Biochemist: This site on a GFA family protein offers a strand edge with backbone groups to pair, beside hydrophobic side chains bordered by charges. How can a 64-residue minibinder satisfy all three?

The target: MTLACHCLDCQRMSASAFSLGAMIPASGFRIVKGRPVARPLPGSRRHHFFCPLCMTLLFTKVEGADERVNVRVTLCDDSSWFTPFVETMTQDRLPWAVTPAVHSYDAFPTPAEFQRLLAEFARWGESG

The starting binder: QWPYITKLTVTVDEDDDDDVKVKVTVKYGDDDDDGYVLRPFLIRIRSYDNYYIVIVVVLLLRKQ

Predicted complex (target, then binder):
């Protein structure tokens, strides 16, 4: 599911108004070449993985959420398919930062809302 | 609930050329056609002809 996150950490990590990426099932994510590195701050549950040569932020894993990977999918060779479907943490949004997201959340969707968004996202991708 | 990929085959042709050829075969869910379409994507970090990072990302979409 594609998203834009306005949270302050995402702004910092992206050096931008928001992060762009997708929540990917772990079974659909594979490193086939190279060794991304993480240097998490003490106590942080978010582990950001970078290319060790150019320091591009590639993906994020969250402790306790091993079933998914938050991937910077705009880095794909073909990213023309990408549009954020959901925007999160709009409570931190810069006033000028606008996205074409279909759904907006002040914080994060609840687990029930997340399941409905996943189902809707699949249909939205069909029509897009 | 997140869809389960039951079979993921990734074939990588990785040599000194400027391309990394990746072929992905995926099967989702149970033995039925689950109404989903799997679309593989590549993230490649490169400088000229050298690839330093290659990642396969599979996005699961419902059938049209």

Structural biologist: The structures and binding effects we discuss are computed, and none is an experimental result. Initially, the binder's fourth strand pairs with the target backbone from G28 to K33, its third runs past target L75 to D77, and its ends reach toward the helix around target F121.

Biochemist: Every swap is on the binder, and each variant builds on the running best, at first the starting design. What about R46→T with I53→R?

Structural biologist: That ranks lower. R46 has no lasting target contact, but I53 nestles against target G34, P36, C51 and L58. A charge probably suits that nonpolar patch poorly, though the model cannot place this variant reliably.

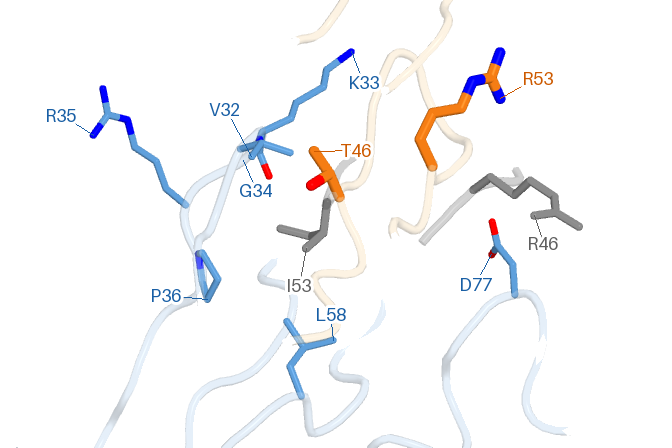
I53→R and R46→T overlaid on the earlier pose near target P36, L58 and D77, with old side chains gray, new ones orange and target residues blue. Here and below, any dashes link polar atoms that lie close in one sampled model; the description keeps to bonds found in a majority of the models.

Biochemist: And V54→Y, L59→Y and R62→D?

Structural biologist: Predicted affinity decreases. V54 pairs with target V32 and K33, while L59 touches target W81 and F121. Aspartate might have eased R62's repulsion with target R123, but two tyrosines add considerable bulk. The pose becomes uncertain, so I cannot separate these effects.

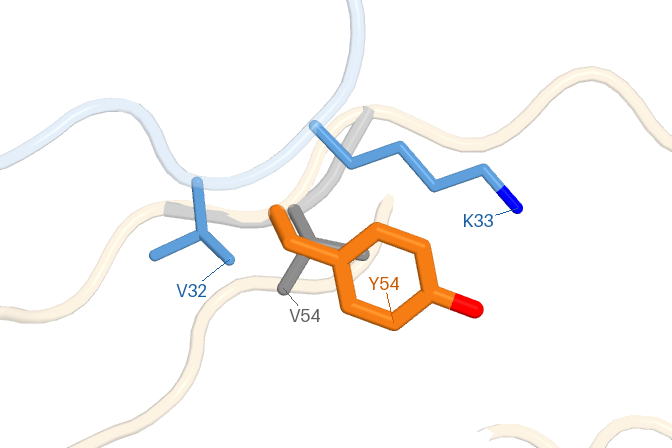
V54→Y beside target V32 and K33.

Biochemist: How do I45→E, I55→F and L61→I fare?

Structural biologist: They are predicted to be harmful, and no dependable pose emerges. I45 rests on target T56 and L58, I55 sits among target F29, I31, L58 and F59, and L61 meets target F121. Burying a carboxylate or crowding in a ring could each be costly.

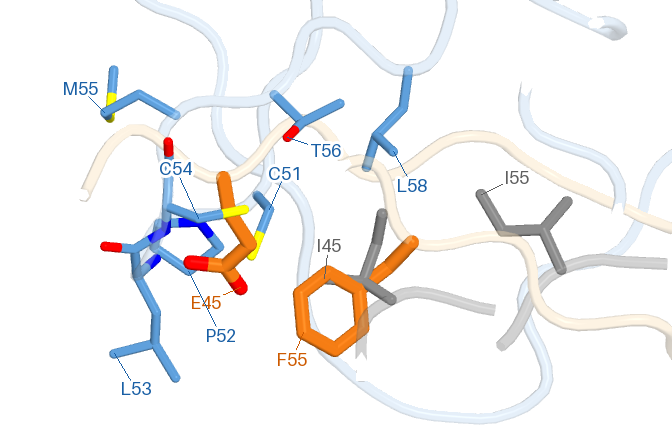
I55→F and I45→E overlaid on the earlier pose near target C51, T56 and L58.

Biochemist: What happens with L42→R and V56→T?

Structural biologist: By the model, this variant is less likely to bind. Both original residues make backbone hydrogen bonds, L42 with target D77 and V56 with target R30. New side chains could in principle preserve those, so the contacts don't explain why the placement becomes doubtful.

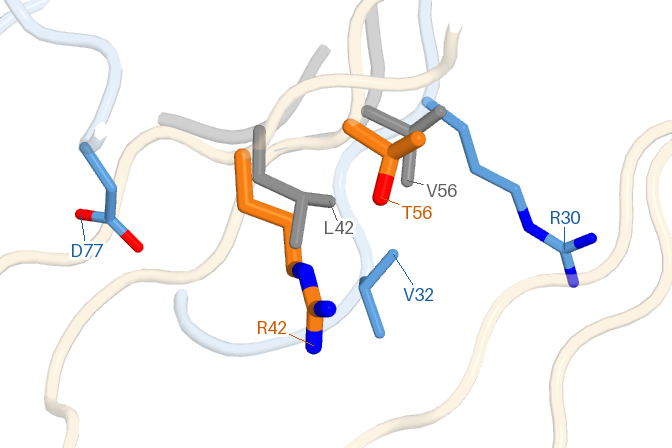
V56→T and L42→R with target R30, V32 and D77.

Biochemist: Suppose we combine E14→D, R44→H, I55→K and V56→E.

Structural biologist: The combination ranks lower, with no trustworthy pose. E14 and R44 form salt bridges with target K33 and D77, respectively, which a shorter acid and a mostly neutral histidine may not sustain. Lysine also brings charge to I55's hydrophobic cluster.

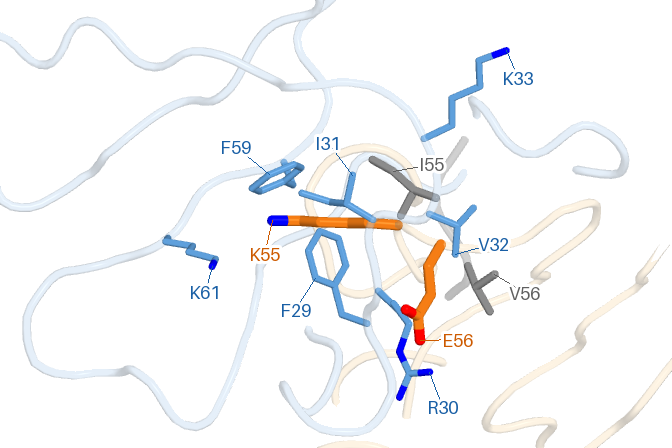
I55→K and V56→E overlaid on the earlier pose near target F29, R30, I31 and F59.

Biochemist: What about I43→E with I55→W?

Structural biologist: The model predicts a harmful effect. I43 lies against target L75 and C76, where glutamate would lose nonpolar contact and approach the acidic target D77. Tryptophan may be too large for I55's space. Both are inferences, since the binder's position is unresolved.

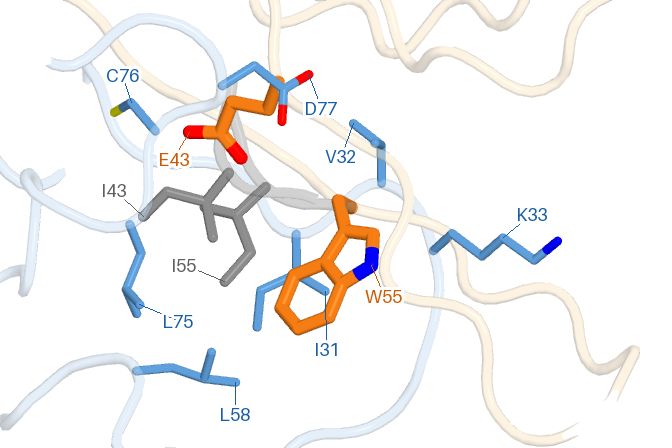
I55→W and I43→E overlaid on the earlier pose near target I31, L58, L75 and C76.

Biochemist: And I55→Q with R62→W?

Structural biologist: Predicted affinity falls, and the docking is unreliable. Glutamine offers a polar amide to the greasy target residues around I55, plausibly giving up water without finding hydrogen-bond partners. But R62, next to target A122, changes too and may contribute.

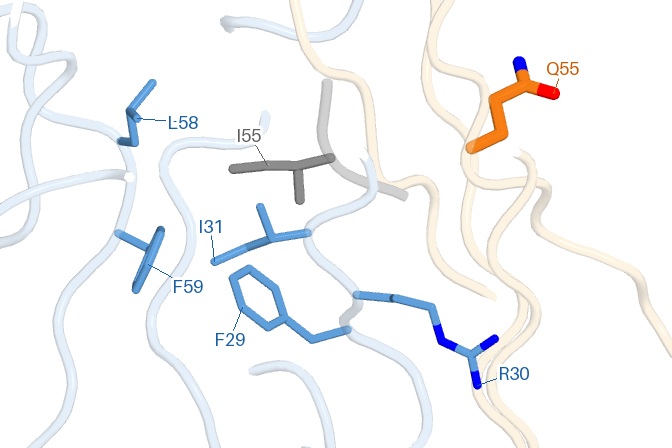
I55→Q overlaid on the earlier pose among target F29, I31, L58 and F59.

Biochemist: How about S47→V and Y52→V?

Structural biologist: This variant ranks higher and becomes the running best, so both swaps carry forward. S47 makes no consistent contact, whereas V47 reaches target L53 and C54. V52 keeps the tyrosine's contact with target L53. Valine suits strands and probably covers this nonpolar loop well. Elsewhere, binder W2 gains a hydrogen bond to target E67's backbone.

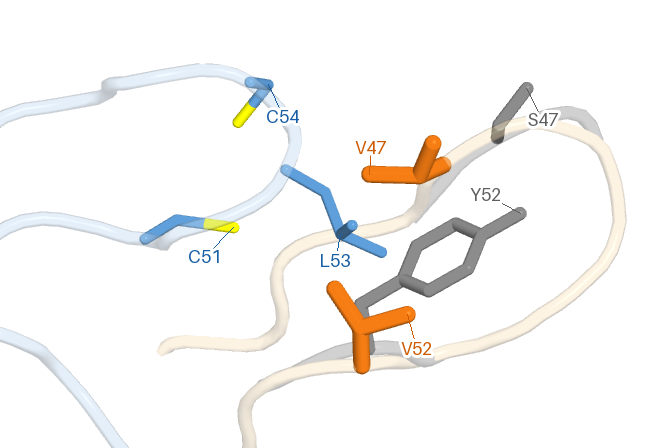
Y52→V and S47→V beside target C51, L53 and C54.

Biochemist: What do K7→V, F41→Y and V52→S do?

Structural biologist: They lower predicted affinity. Position 7 stays off the target, and Y41 touches target C76 and W81 as phenylalanine does. Serine only grazes target L53, where valine makes firm contact, making it my suspect. However, binder W2 also loses target E67, and binder L59 loses target F121.

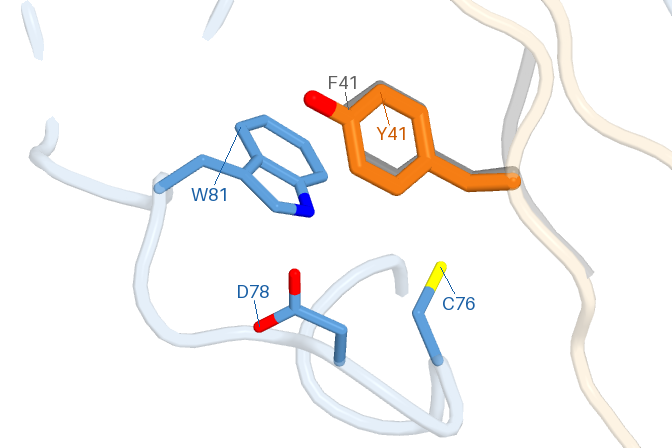
F41→Y against target C76, D78 and W81.

Biochemist: Consider L8→Q, I43→Q, V54→T and I55→E.

Structural biologist: That ranks far lower, without a credible pose. Four hydrophobic residues turn polar: L8 by target G28 and R30, I43 by target L75 and C76, V54 by target V32, and I55 in its cluster. Losing so much nonpolar surface while burying a charge is a likely explanation.

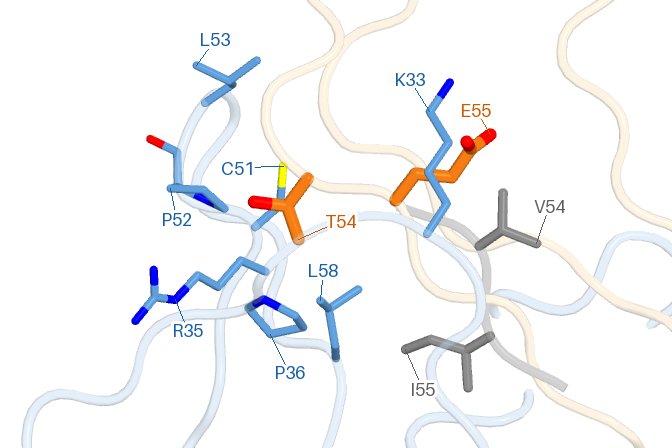
V54→T and I55→E overlaid on the earlier pose near target K33, P36 and L58.

Biochemist: What of I5→L, L42→M, V52→I and Q64→D?

Structural biologist: The model finds binding less likely and the arrangement uncertain. I5 touches target S27, L42 pairs with target D77, V52 meets target L53, and Q64 brushes target E126. Aspartate might repel that glutamate, but the other swaps are conservative and the contacts give no clear cause.

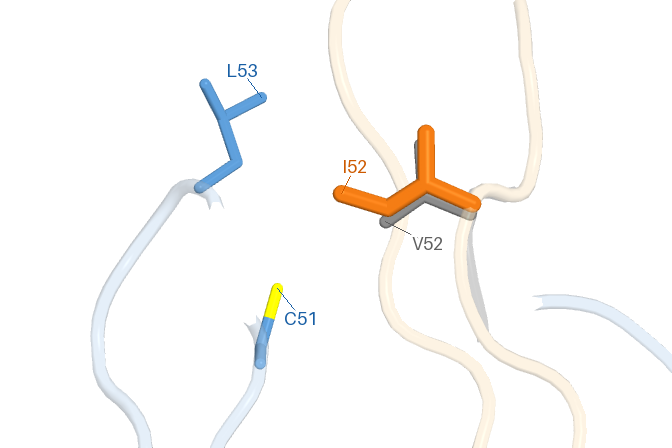
V52→I near target C51 and L53.

Biochemist: And P3→W, V54→E, V56→D and Q64→G?

Structural biologist: Predicted affinity drops sharply, and no pose is convincing. P3 and Q64 make only glancing contacts, but V54 and V56 pair with the target strand. Acids might seem to complement target R30 and K33, yet aspartate is a poor strand former, and glutamate would replace a hydrophobic contact with target V32.

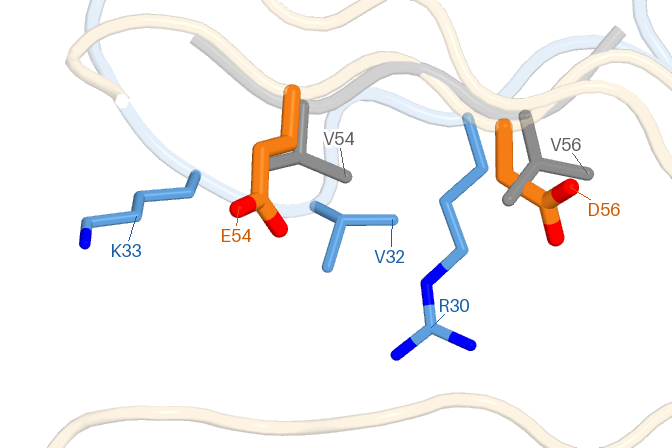
V54→E and V56→D opposite target R30, V32 and K33.

Biochemist: Where do I5→N, L42→F, I55→W and L61→I leave us?

Structural biologist: Much less likely to bind, by the model, which cannot settle on a placement. Tryptophan may again overfill the space by target F29 and F59. Still, I5's contact with target S27, L42's with target D77, and L61's with target F121 and A122 could all be disturbed.

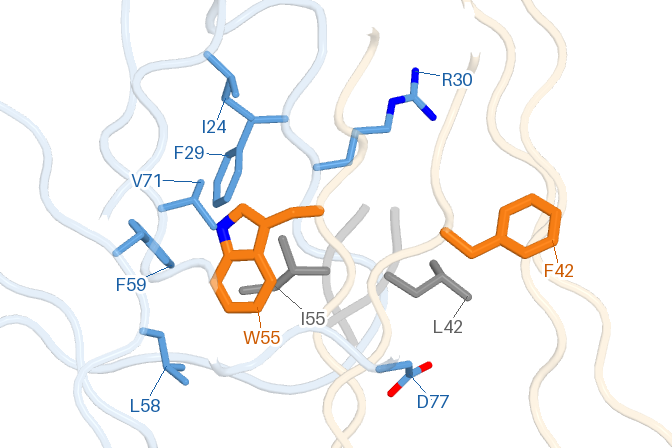
I55→W and L42→F with target F29, L58, F59 and D77.

Biochemist: What about Y4→F with V56→L?

Structural biologist: The pair is predicted to be harmless, ranking about level, and the running best stays. Y4 only skims target S27, and phenylalanine makes no persistent contact. L56 preserves the backbone hydrogen bond with target R30, suggesting that this position accepts another aliphatic side chain.

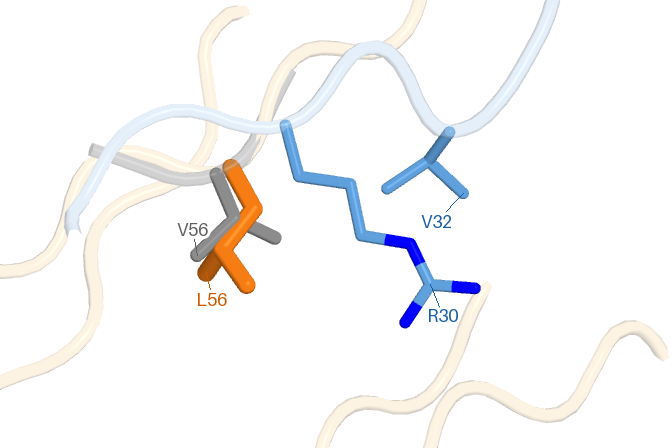
V56→L beside target R30 and V32.

Biochemist: How do V12→A, D13→E, R46→P and R62→P compare?

Structural biologist: They are predicted to be helpful, and all four enter the running best. Position 62 trades contact with target A122 for target F121 and W124, whose aromatic rings plausibly suit proline. Binder Y36 gains contacts with that helix, including a hydrogen bond to target L118's backbone. A12 gives up target V32, while positions 13 and 46 remain off the interface. No swap can take sole credit.

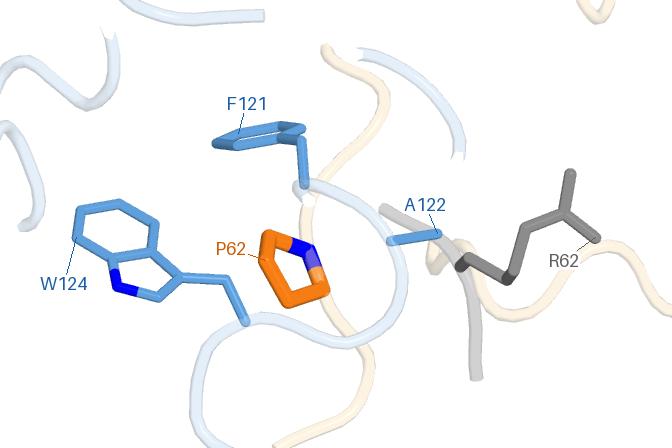
R62→P near target F121, A122 and W124, with the old binder overlaid on the new pose.

Biochemist: And E14→V, L42→V and L59→V?

Structural biologist: Predicted affinity increases greatly, making this the running best. E14 no longer has a stable partner by this stage, whereas V14 contacts target V32. V42 retains the backbone bond to target D77, and V59 adds target I24 while keeping target W81. Binder P3 also settles against target L118 and A119. Three valines may favor the strand conformation as well as the fit, though their shares are unknown.

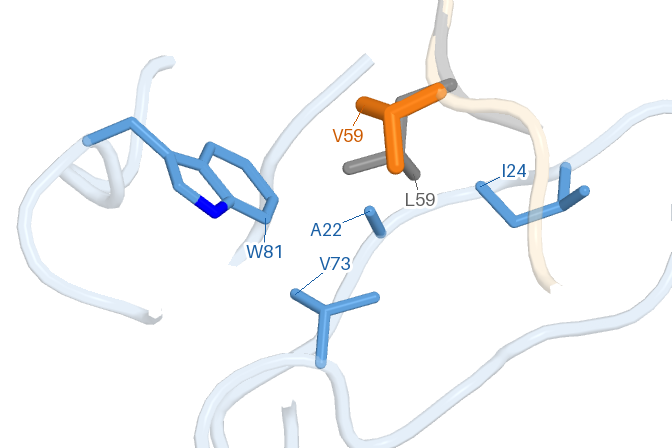
L59→V among target A22, I24, V73 and W81.

Biochemist: What happens with W2→Y and V54→Y?

Structural biologist: That variant ranks lower. W2 spreads across target M23, I24, P25, E67, R68 and L118, but Y2 holds none of them. Binder Q1 and P3 lose their contacts with the target helix too. Y54 keeps its backbone bonds, so tyrosine can pair here, although it loses side-chain contact with target V32.

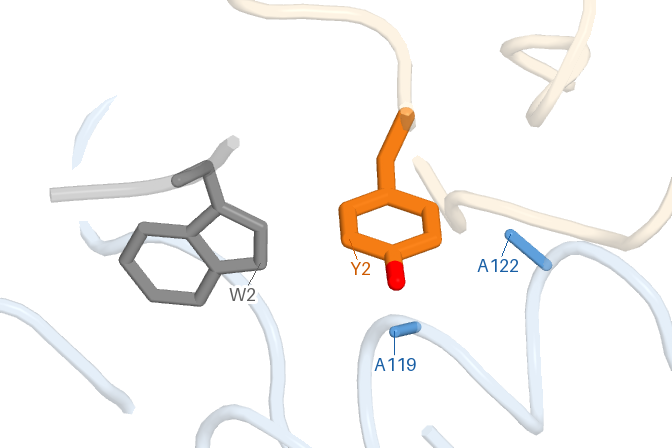
W2→Y with target A119 and A122, the old binder overlaid on the new pose.

Biochemist: And W2→Y with K27→E and G35→N?

Structural biologist: Predicted affinity decreases here too. Y2 touches only target P25 and G28, and binder Q1 and P3 again lose the helix. Position 27 stays clear of the target, and position 35 just brushes target A122 either way. The shared losses suggest that tryptophan's larger ring anchors the N terminus, though it is never swapped alone.

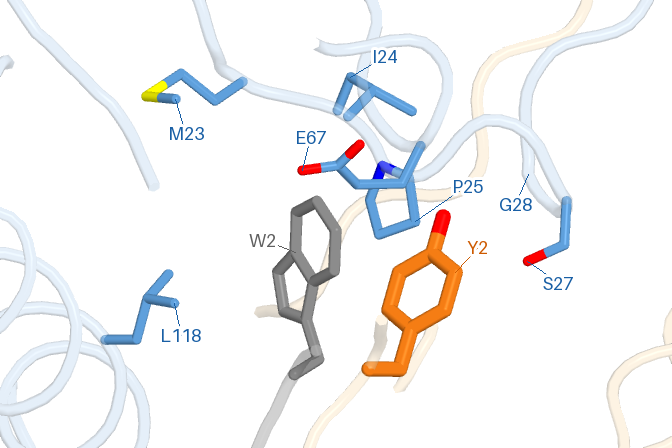
W2→Y near target M23, I24, P25, G28 and L118.

Biochemist: Which design comes out best overall?

Structural biologist: The one carrying V12→A, D13→E, E14→V, L42→V, R46→P, S47→V, Y52→V, L59→V and R62→P. It ranks far above the start, with a confidently predicted interface.

Its sequence: QWPYITKLTVTAEVDDDDDVKVKVTVKYGDDDDDGYVLRPFVIRIPVYDNYVIVIVVVVLLPKQ

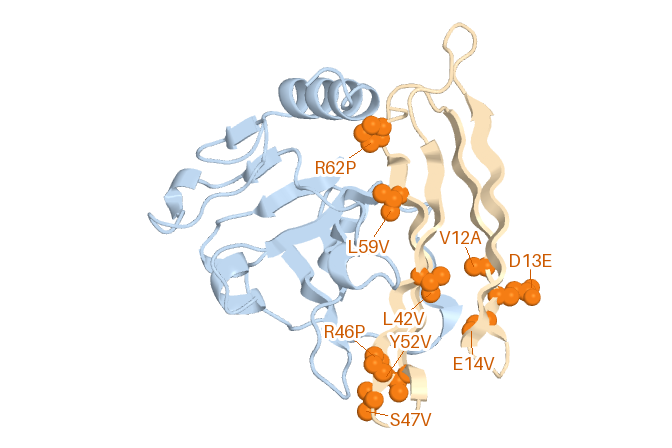
The whole final complex, with the target pale blue, the binder pale orange and side chains that differ from the start as orange spheres.

Biochemist: So what does this target want from a binder?

Structural biologist: The predictions favor a paired strand with closely fitting hydrophobic side chains. Binder V54, V56 and V58 hydrogen-bond along the target edge, and V42 pairs with target D77. Binder I43, I45, I53 and I55 cover the nonpolar surface around target L75, L58 and F59. Valines suit binder positions 47 and 52 by target L53, 14 by target V32, and 59 by target I24 and W81.

Toward the edges, the favored design has W2 for broad contact, P62 against target F121 and W124, and salt bridges from binder D18, R39 and R44 to target K33, D78 and D77, respectively.

The predictions argue against polar or charged residues at the hydrophobic contacts, tyrosine at binder position 2, and aromatic, polar or charged replacements for I55. Since the swaps always come in groups, these preferences are firmer as a pattern than at any single position.